Redesigning a nanobody against a DUF7848 protein

The target is a DUF7848 domain-containing protein from Streptomycetaceae: MTTDKQGSGPVYEAECTTCGESSDAAESKDEPELWCLRHAGALGHTGFRGVTTAFFRATLVNARSGGADS

The starting nanobody, numbered sequentially along its chain, is: EVQLLESGGGLVQPGGSLRLSCAASGRTDGLSFMGWFRQAPGKGREFVATINLSSGSTYYGDSVKGRFTISRDNSKNTAYLQMNSLRAEDTAVYYCAALPIFEFTGGDDPATVYWGQGTQVTVSS

All structures and binding effects here are predictions, not measurements.

What does T105I+G106N do in the binder's CDR3 loop? Predicted affinity is lower, so the starting sequence remains the working design. Both original residues form backbone hydrogen bonds with target G50, whereas the candidate has no reliable modelled pose. Glycine may allow a backbone shape that this pairing needs, though neither mutation is tested alone.

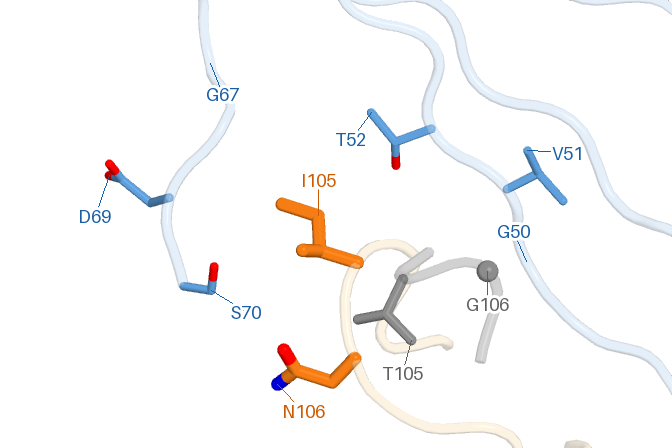
T105I+G106N near target G50, V51 and T52, with old side chains gray, new ones orange and target residues blue. Throughout, dashed lines are the polar contacts of just the one model drawn; the text goes by what most predictions agree on, which may be fewer bonds.

How does F102D+F104Y fare in the same loop? The predicted effect is negative, and the pair is dropped. Binder F102 lies against target E33, C36, R49 and G50, while F104 fills a patch including target Y12, K29 and V51. The new contacts are uncertain, but aspartate plausibly sacrifices packing and brings a like charge near target E33.

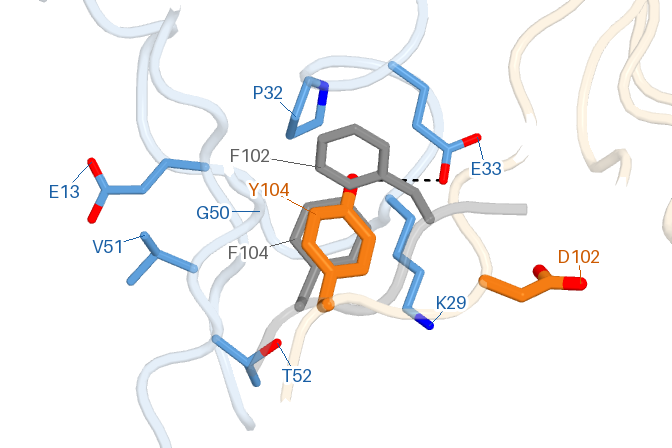
F102D+F104Y near target K29, E33, G50 and V51.

Does T112N, later in CDR3, make a difference? Predicted affinity is about the same, and threonine stays. It only grazes target T46, and asparagine, also small and polar, merely brushes T46 and G47.

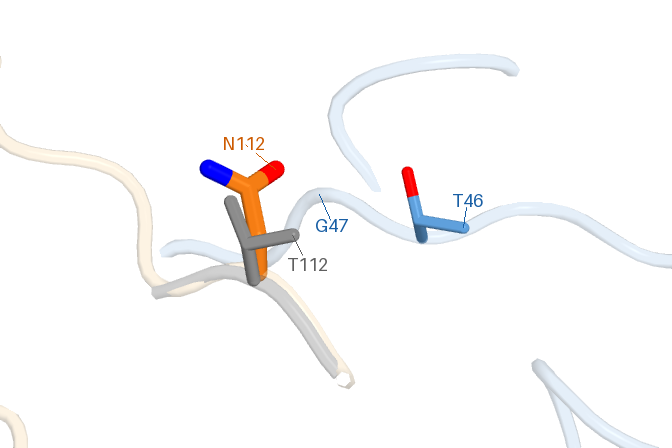
T112N beside target T46 and G47.

What follows from E103N+G106Q? Predicted affinity is lower, and neither mutation is kept. Binder E103 hardly reaches target G50, but G106 bonds to its backbone. The candidate cannot be placed with confidence, so the lost glycine is again only a suspect.

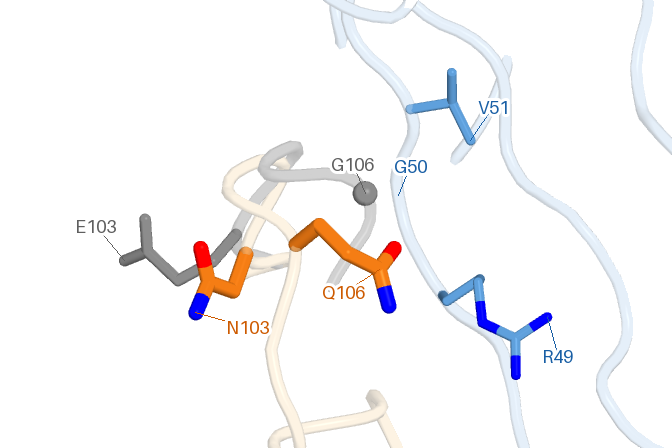
E103N+G106Q near target R49, G50 and V51.

What about F104Y alone? The predicted effect is positive, and this becomes the working design. The ring keeps much of its packing, the backbone still bonds to target T52, and a new hydrogen bond reaches target E33. The added hydroxyl probably explains the gain, which points to F102D as the trouble in the earlier pair.

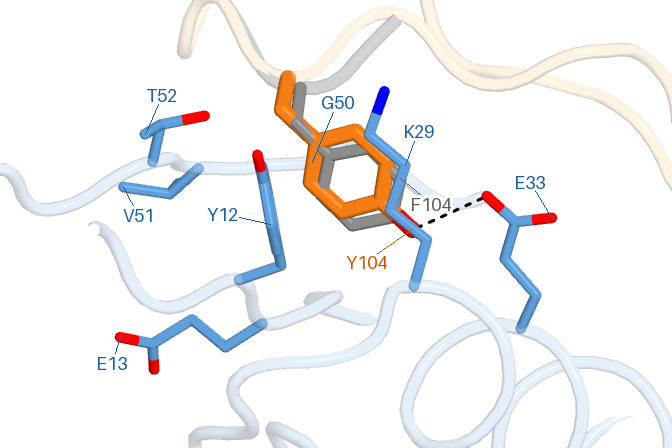
F104Y among target Y12, K29, E33 and T52.

How does N52H+Y59K+L99S+Y104V, spanning CDR2 and CDR3, compare? Predicted affinity is far lower, and the candidate is discarded. Binder N52 and Y59 hydrogen-bond to target D30, L99 rests against target E33, C36 and L37, and Y104 bridges the target's helix and strand. No dependable pose emerges, perhaps because polar partners change just as nonpolar surface shrinks.

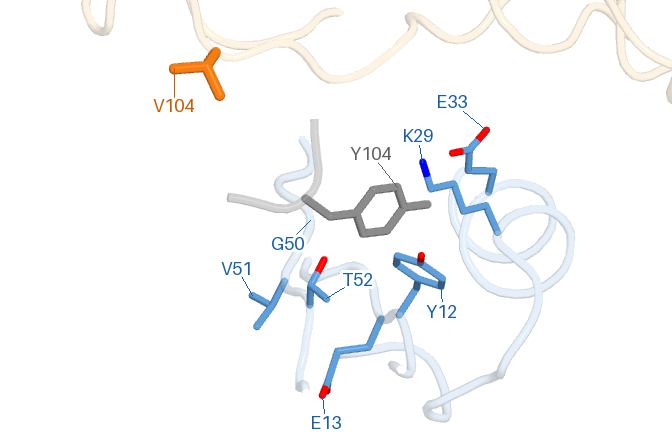
Y104V laid onto the earlier design's pose, near target Y12, E33 and V51.

What happens with A98D+F102A+G106P+V113K in CDR3? The predicted effect is strongly negative, so the working design stands. Binder A98 skims target L37, and V113 nestles against target L37, A40 and F48, a nonpolar patch likely to resist charges. Alanine also removes the ring at 102, and proline at 106 cannot donate a backbone hydrogen bond. Without a trustworthy pose, these remain possible causes.

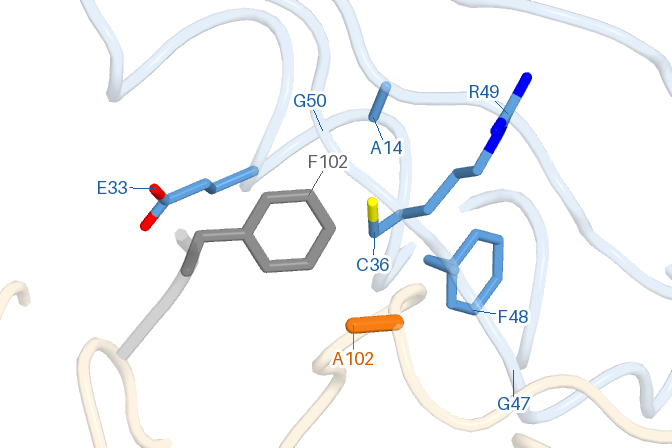
F102A laid onto the earlier design's pose, near target E33, C36 and F48.

Where does F102M+P110Y lead? Predicted affinity is higher, and both mutations join the working design. Flexible, nonpolar methionine preserves packing against target E33, C36, F48 and R49. Tyrosine lies against target T17, G47 and R49, where proline makes only glancing contact with T17 and F48, and the backbone of binder G107 gains a hydrogen bond to target R49. The broader contact may help, but the credit cannot be divided.

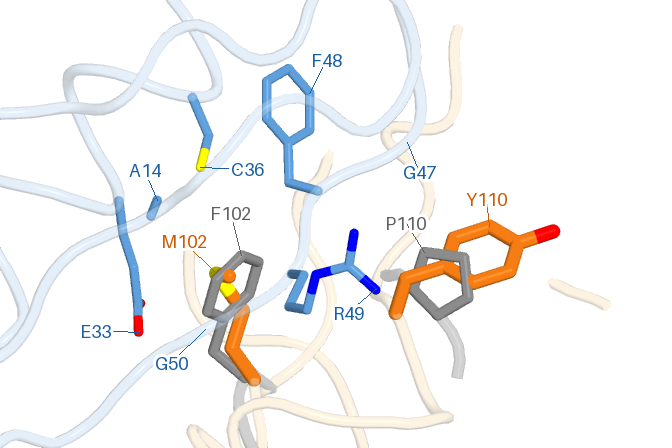
F102M+P110Y near target C36, G47, F48 and R49.

And S57D+M102Y+T105S+G106W? Predicted affinity is much lower, and nothing carries forward. In CDR2, S57 lightly touches target D30, which could repel aspartate. In CDR3, bulky rings replace a packed methionine and the glycine paired with target G50, while T105, which shares that partner, gets smaller. Crowding is plausible, although the new pose is unresolved.

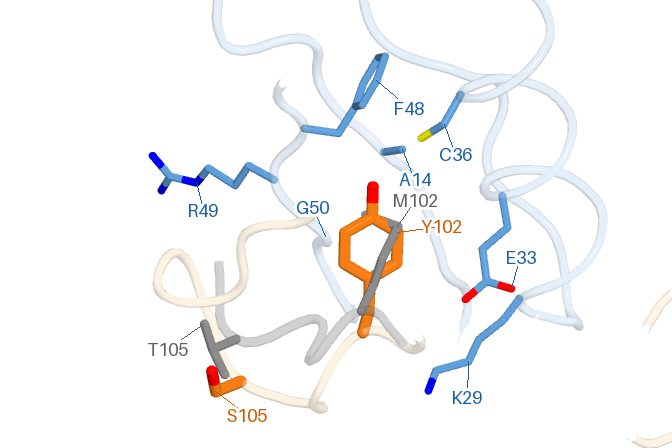
M102Y+T105S near target E33, C36 and G50.

What comes of G107T+D109Y? The predicted effect is negative, and the pair is set aside. Position 107 loses its backbone hydrogen bond to target R49, and tyrosine at 109 grazes that arginine just as aspartate does. The lost bond, and perhaps the lost negative charge, may outweigh new packing between binder Y110 and target F48.

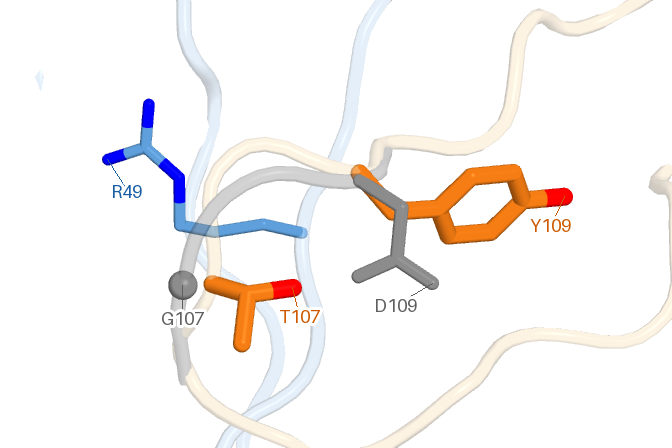
G107T+D109Y beside target R49.

What if that pair comes within N52R+P100V+G107T+D109Y? Predicted affinity is higher, and all four enter the working design. In CDR2, arginine replaces a hydrogen bond to target D30 with salt bridges to D30 and E33, suiting this acidic stretch of helix. Position 100 makes no lasting contact before or after. T107 again loses the bond to target R49, but Y109 now pairs its backbone with target G50.

The loop appears to rearrange, since binder M102, Y104, T105 and G106 leave the interface while D108 settles against target V51. Removing the rigid proline may permit this. Evidently N52R, P100V or both change how the pair fares.

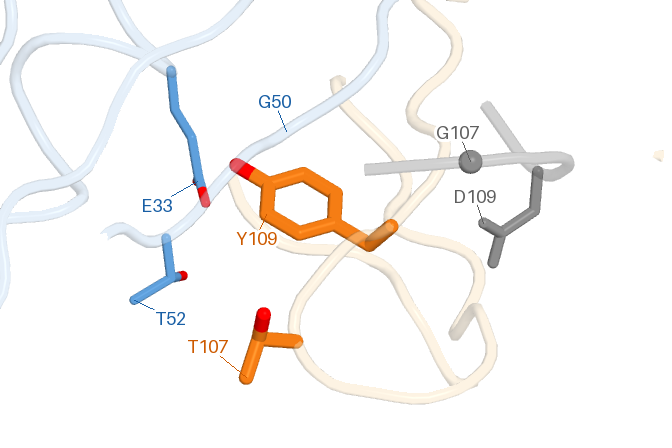
G107T+D109Y near target E33, G50 and T52, with the old binder laid onto the new pose.

Does R52K+I101L+Y109W+Y110H shift the balance? The predicted effect is neutral, and the candidate is not adopted. Lysine keeps the salt bridges, leucine meets target E33 more fully, and tryptophan adds packing against target K29, P32 and E33. Histidine trades target G47 and F48 for R49, while binder Y59 loses hold of target D30, so gains and losses may cancel.

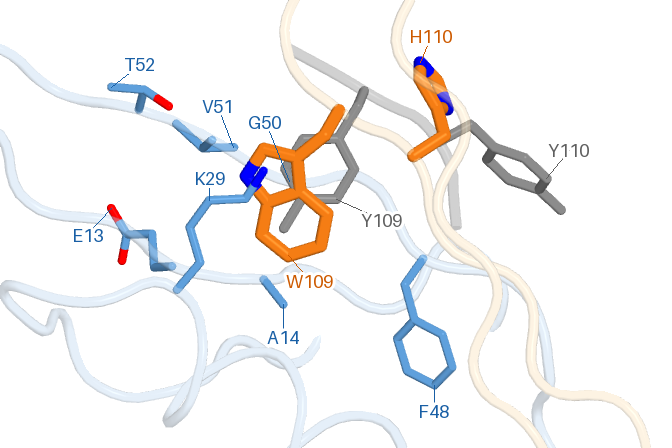
Y109W+Y110H near target K29, F48 and G50.

How does T112N behave in this altered loop? Predicted affinity is again little changed, so T112 remains. Asparagine turns a faint touch on target T46 into packing and a hydrogen bond, but binder V113 stops packing there, possibly offsetting the gain.

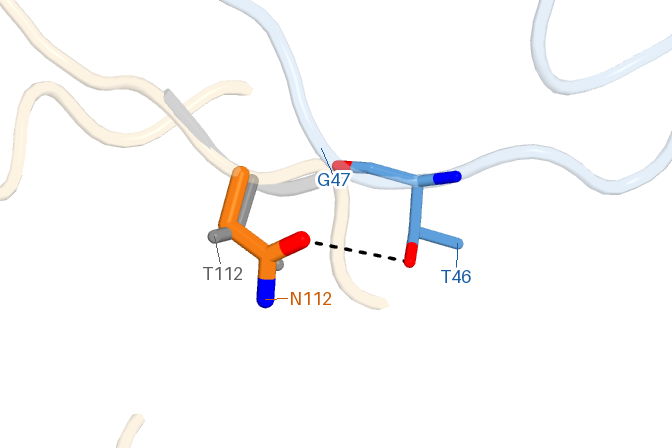
T112N next to target T46 and G47.

What is the effect of Y59F+Y109D+Y110E+T112A? Predicted affinity stays roughly level, and the working design is retained. Phenylalanine loses the hydrogen bond to target D30 but still covers D30 and L34. Packing fades at 109 and 110, and 112 remains marginal. Aspartate at 109 preserves the backbone bond to target G50, suggesting that this pairing matters more than the ring.

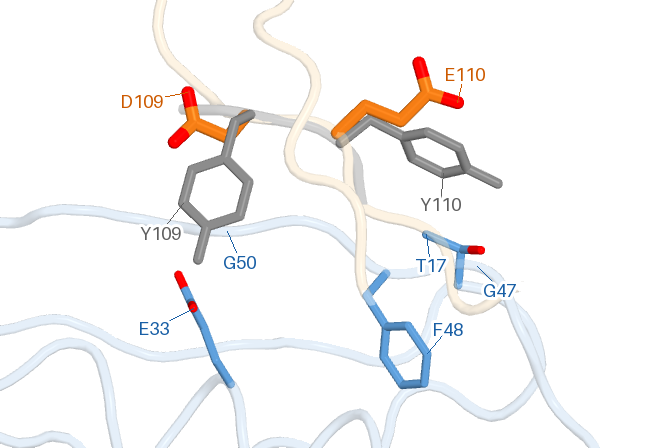
Y109D+Y110E near target G47, F48 and G50.

How about R52N+M102D+G106S+Y110F? The predicted effect is negligible, and none is kept. Asparagine exchanges the salt bridges for a hydrogen bond to target D30, phenylalanine shifts to target R49, and binder T107 gains a backbone bond to target T52. Arginine thus seems dispensable in this combination. Positions 102 and 106 now lack stable contacts, which probably explains their tolerance.

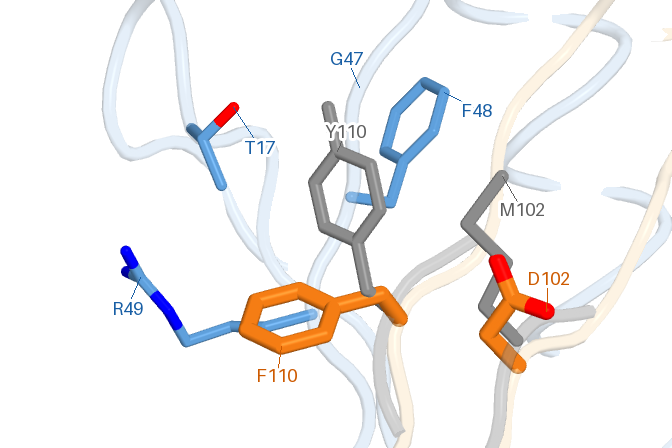
M102D+Y110F with target T17, G47, F48 and R49.

What does G106E do by itself? Predicted affinity hardly moves, and glycine stays. Neither residue holds on to the target. Binder T107 gains a backbone bond to target T52, D108 leaves target V51, and Y110 moves to target R49, apparently an even exchange.

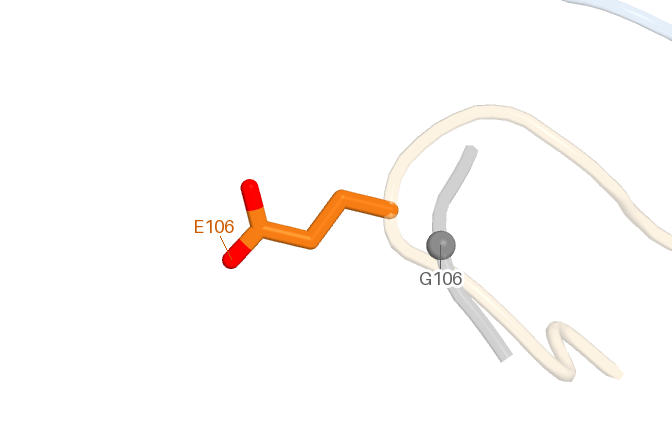
G106E, with no target residue close enough to draw.

Does M102D+E103P alter the picture? The predicted effect is about neutral, and the pair is left out. Neither position engages the target before or after, so this stretch seems able to accept aspartate and proline. Binder D108 and Y110 lose packing at no evident cost.

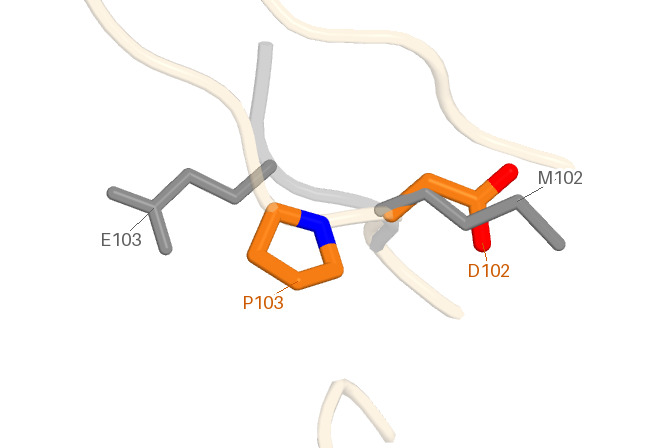
M102D+E103P, with no target residue near enough to show.

What does D108T bring? Predicted affinity is essentially unchanged, and D108 is retained. Aspartate rests against target V51, while threonine only skims G50 and V51. Binder Y110 moves to target R49, and a new backbone bond between binder T107 and target T52 may compensate for the looser contact.

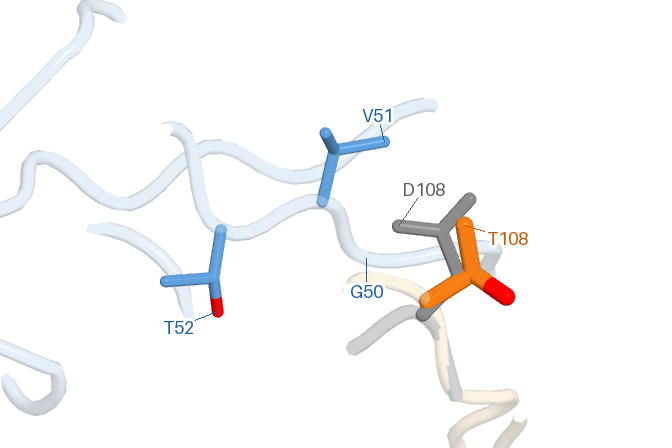
D108T beside target G50, V51 and T52.

The best design overall carries N52R+P100V+F102M+F104Y+G107T+D109Y+P110Y, with a confidently modelled interface and far higher predicted affinity than the start: EVQLLESGGGLVQPGGSLRLSCAASGRTDGLSFMGWFRQAPGKGREFVATIRLSSGSTYYGDSVKGRFTISRDNSKNTAYLQMNSLRAEDTAVYYCAALVIMEYTGTDYYATVYWGQGTQVTVSS

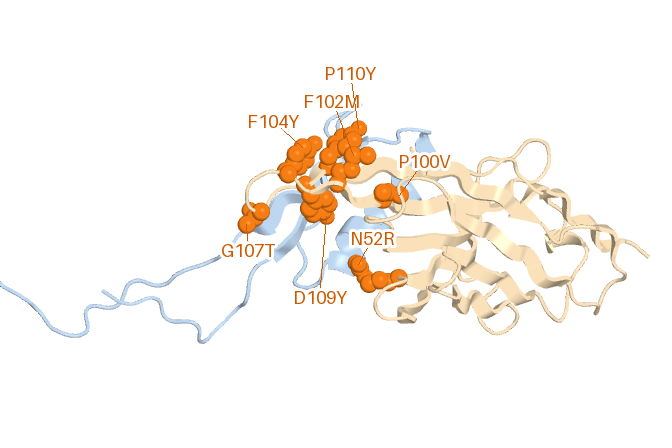
The final complex, with the target pale blue, the binder pale orange and side chains that differ from the start as orange spheres.

The predictions favor a binder that covers the target's helix around L34, L37, A40 and G41 with aromatic and nonpolar side chains, here F33, F37, L99, V113 and W115, with F47 against target R38. Most of these are never varied, so their role rests on modelled contacts. The target's acidic D30 and E33 suit hydrogen-bond donors at binder 32 and 52, a positive charge also fitting at 52, and a ring at 59.

Along the target's strand, the predictions favor backbone pairing, with binder 109, 111 and 113 meeting target G50, F48 and T46 and considerable freedom in the side chains at 108 to 110. Combined mutations suggest avoiding charges at 98 and 113 and a small polar residue at 99. Aspartate at 102 and replacements for glycine at 106 look unfavorable only while those positions lie against the target.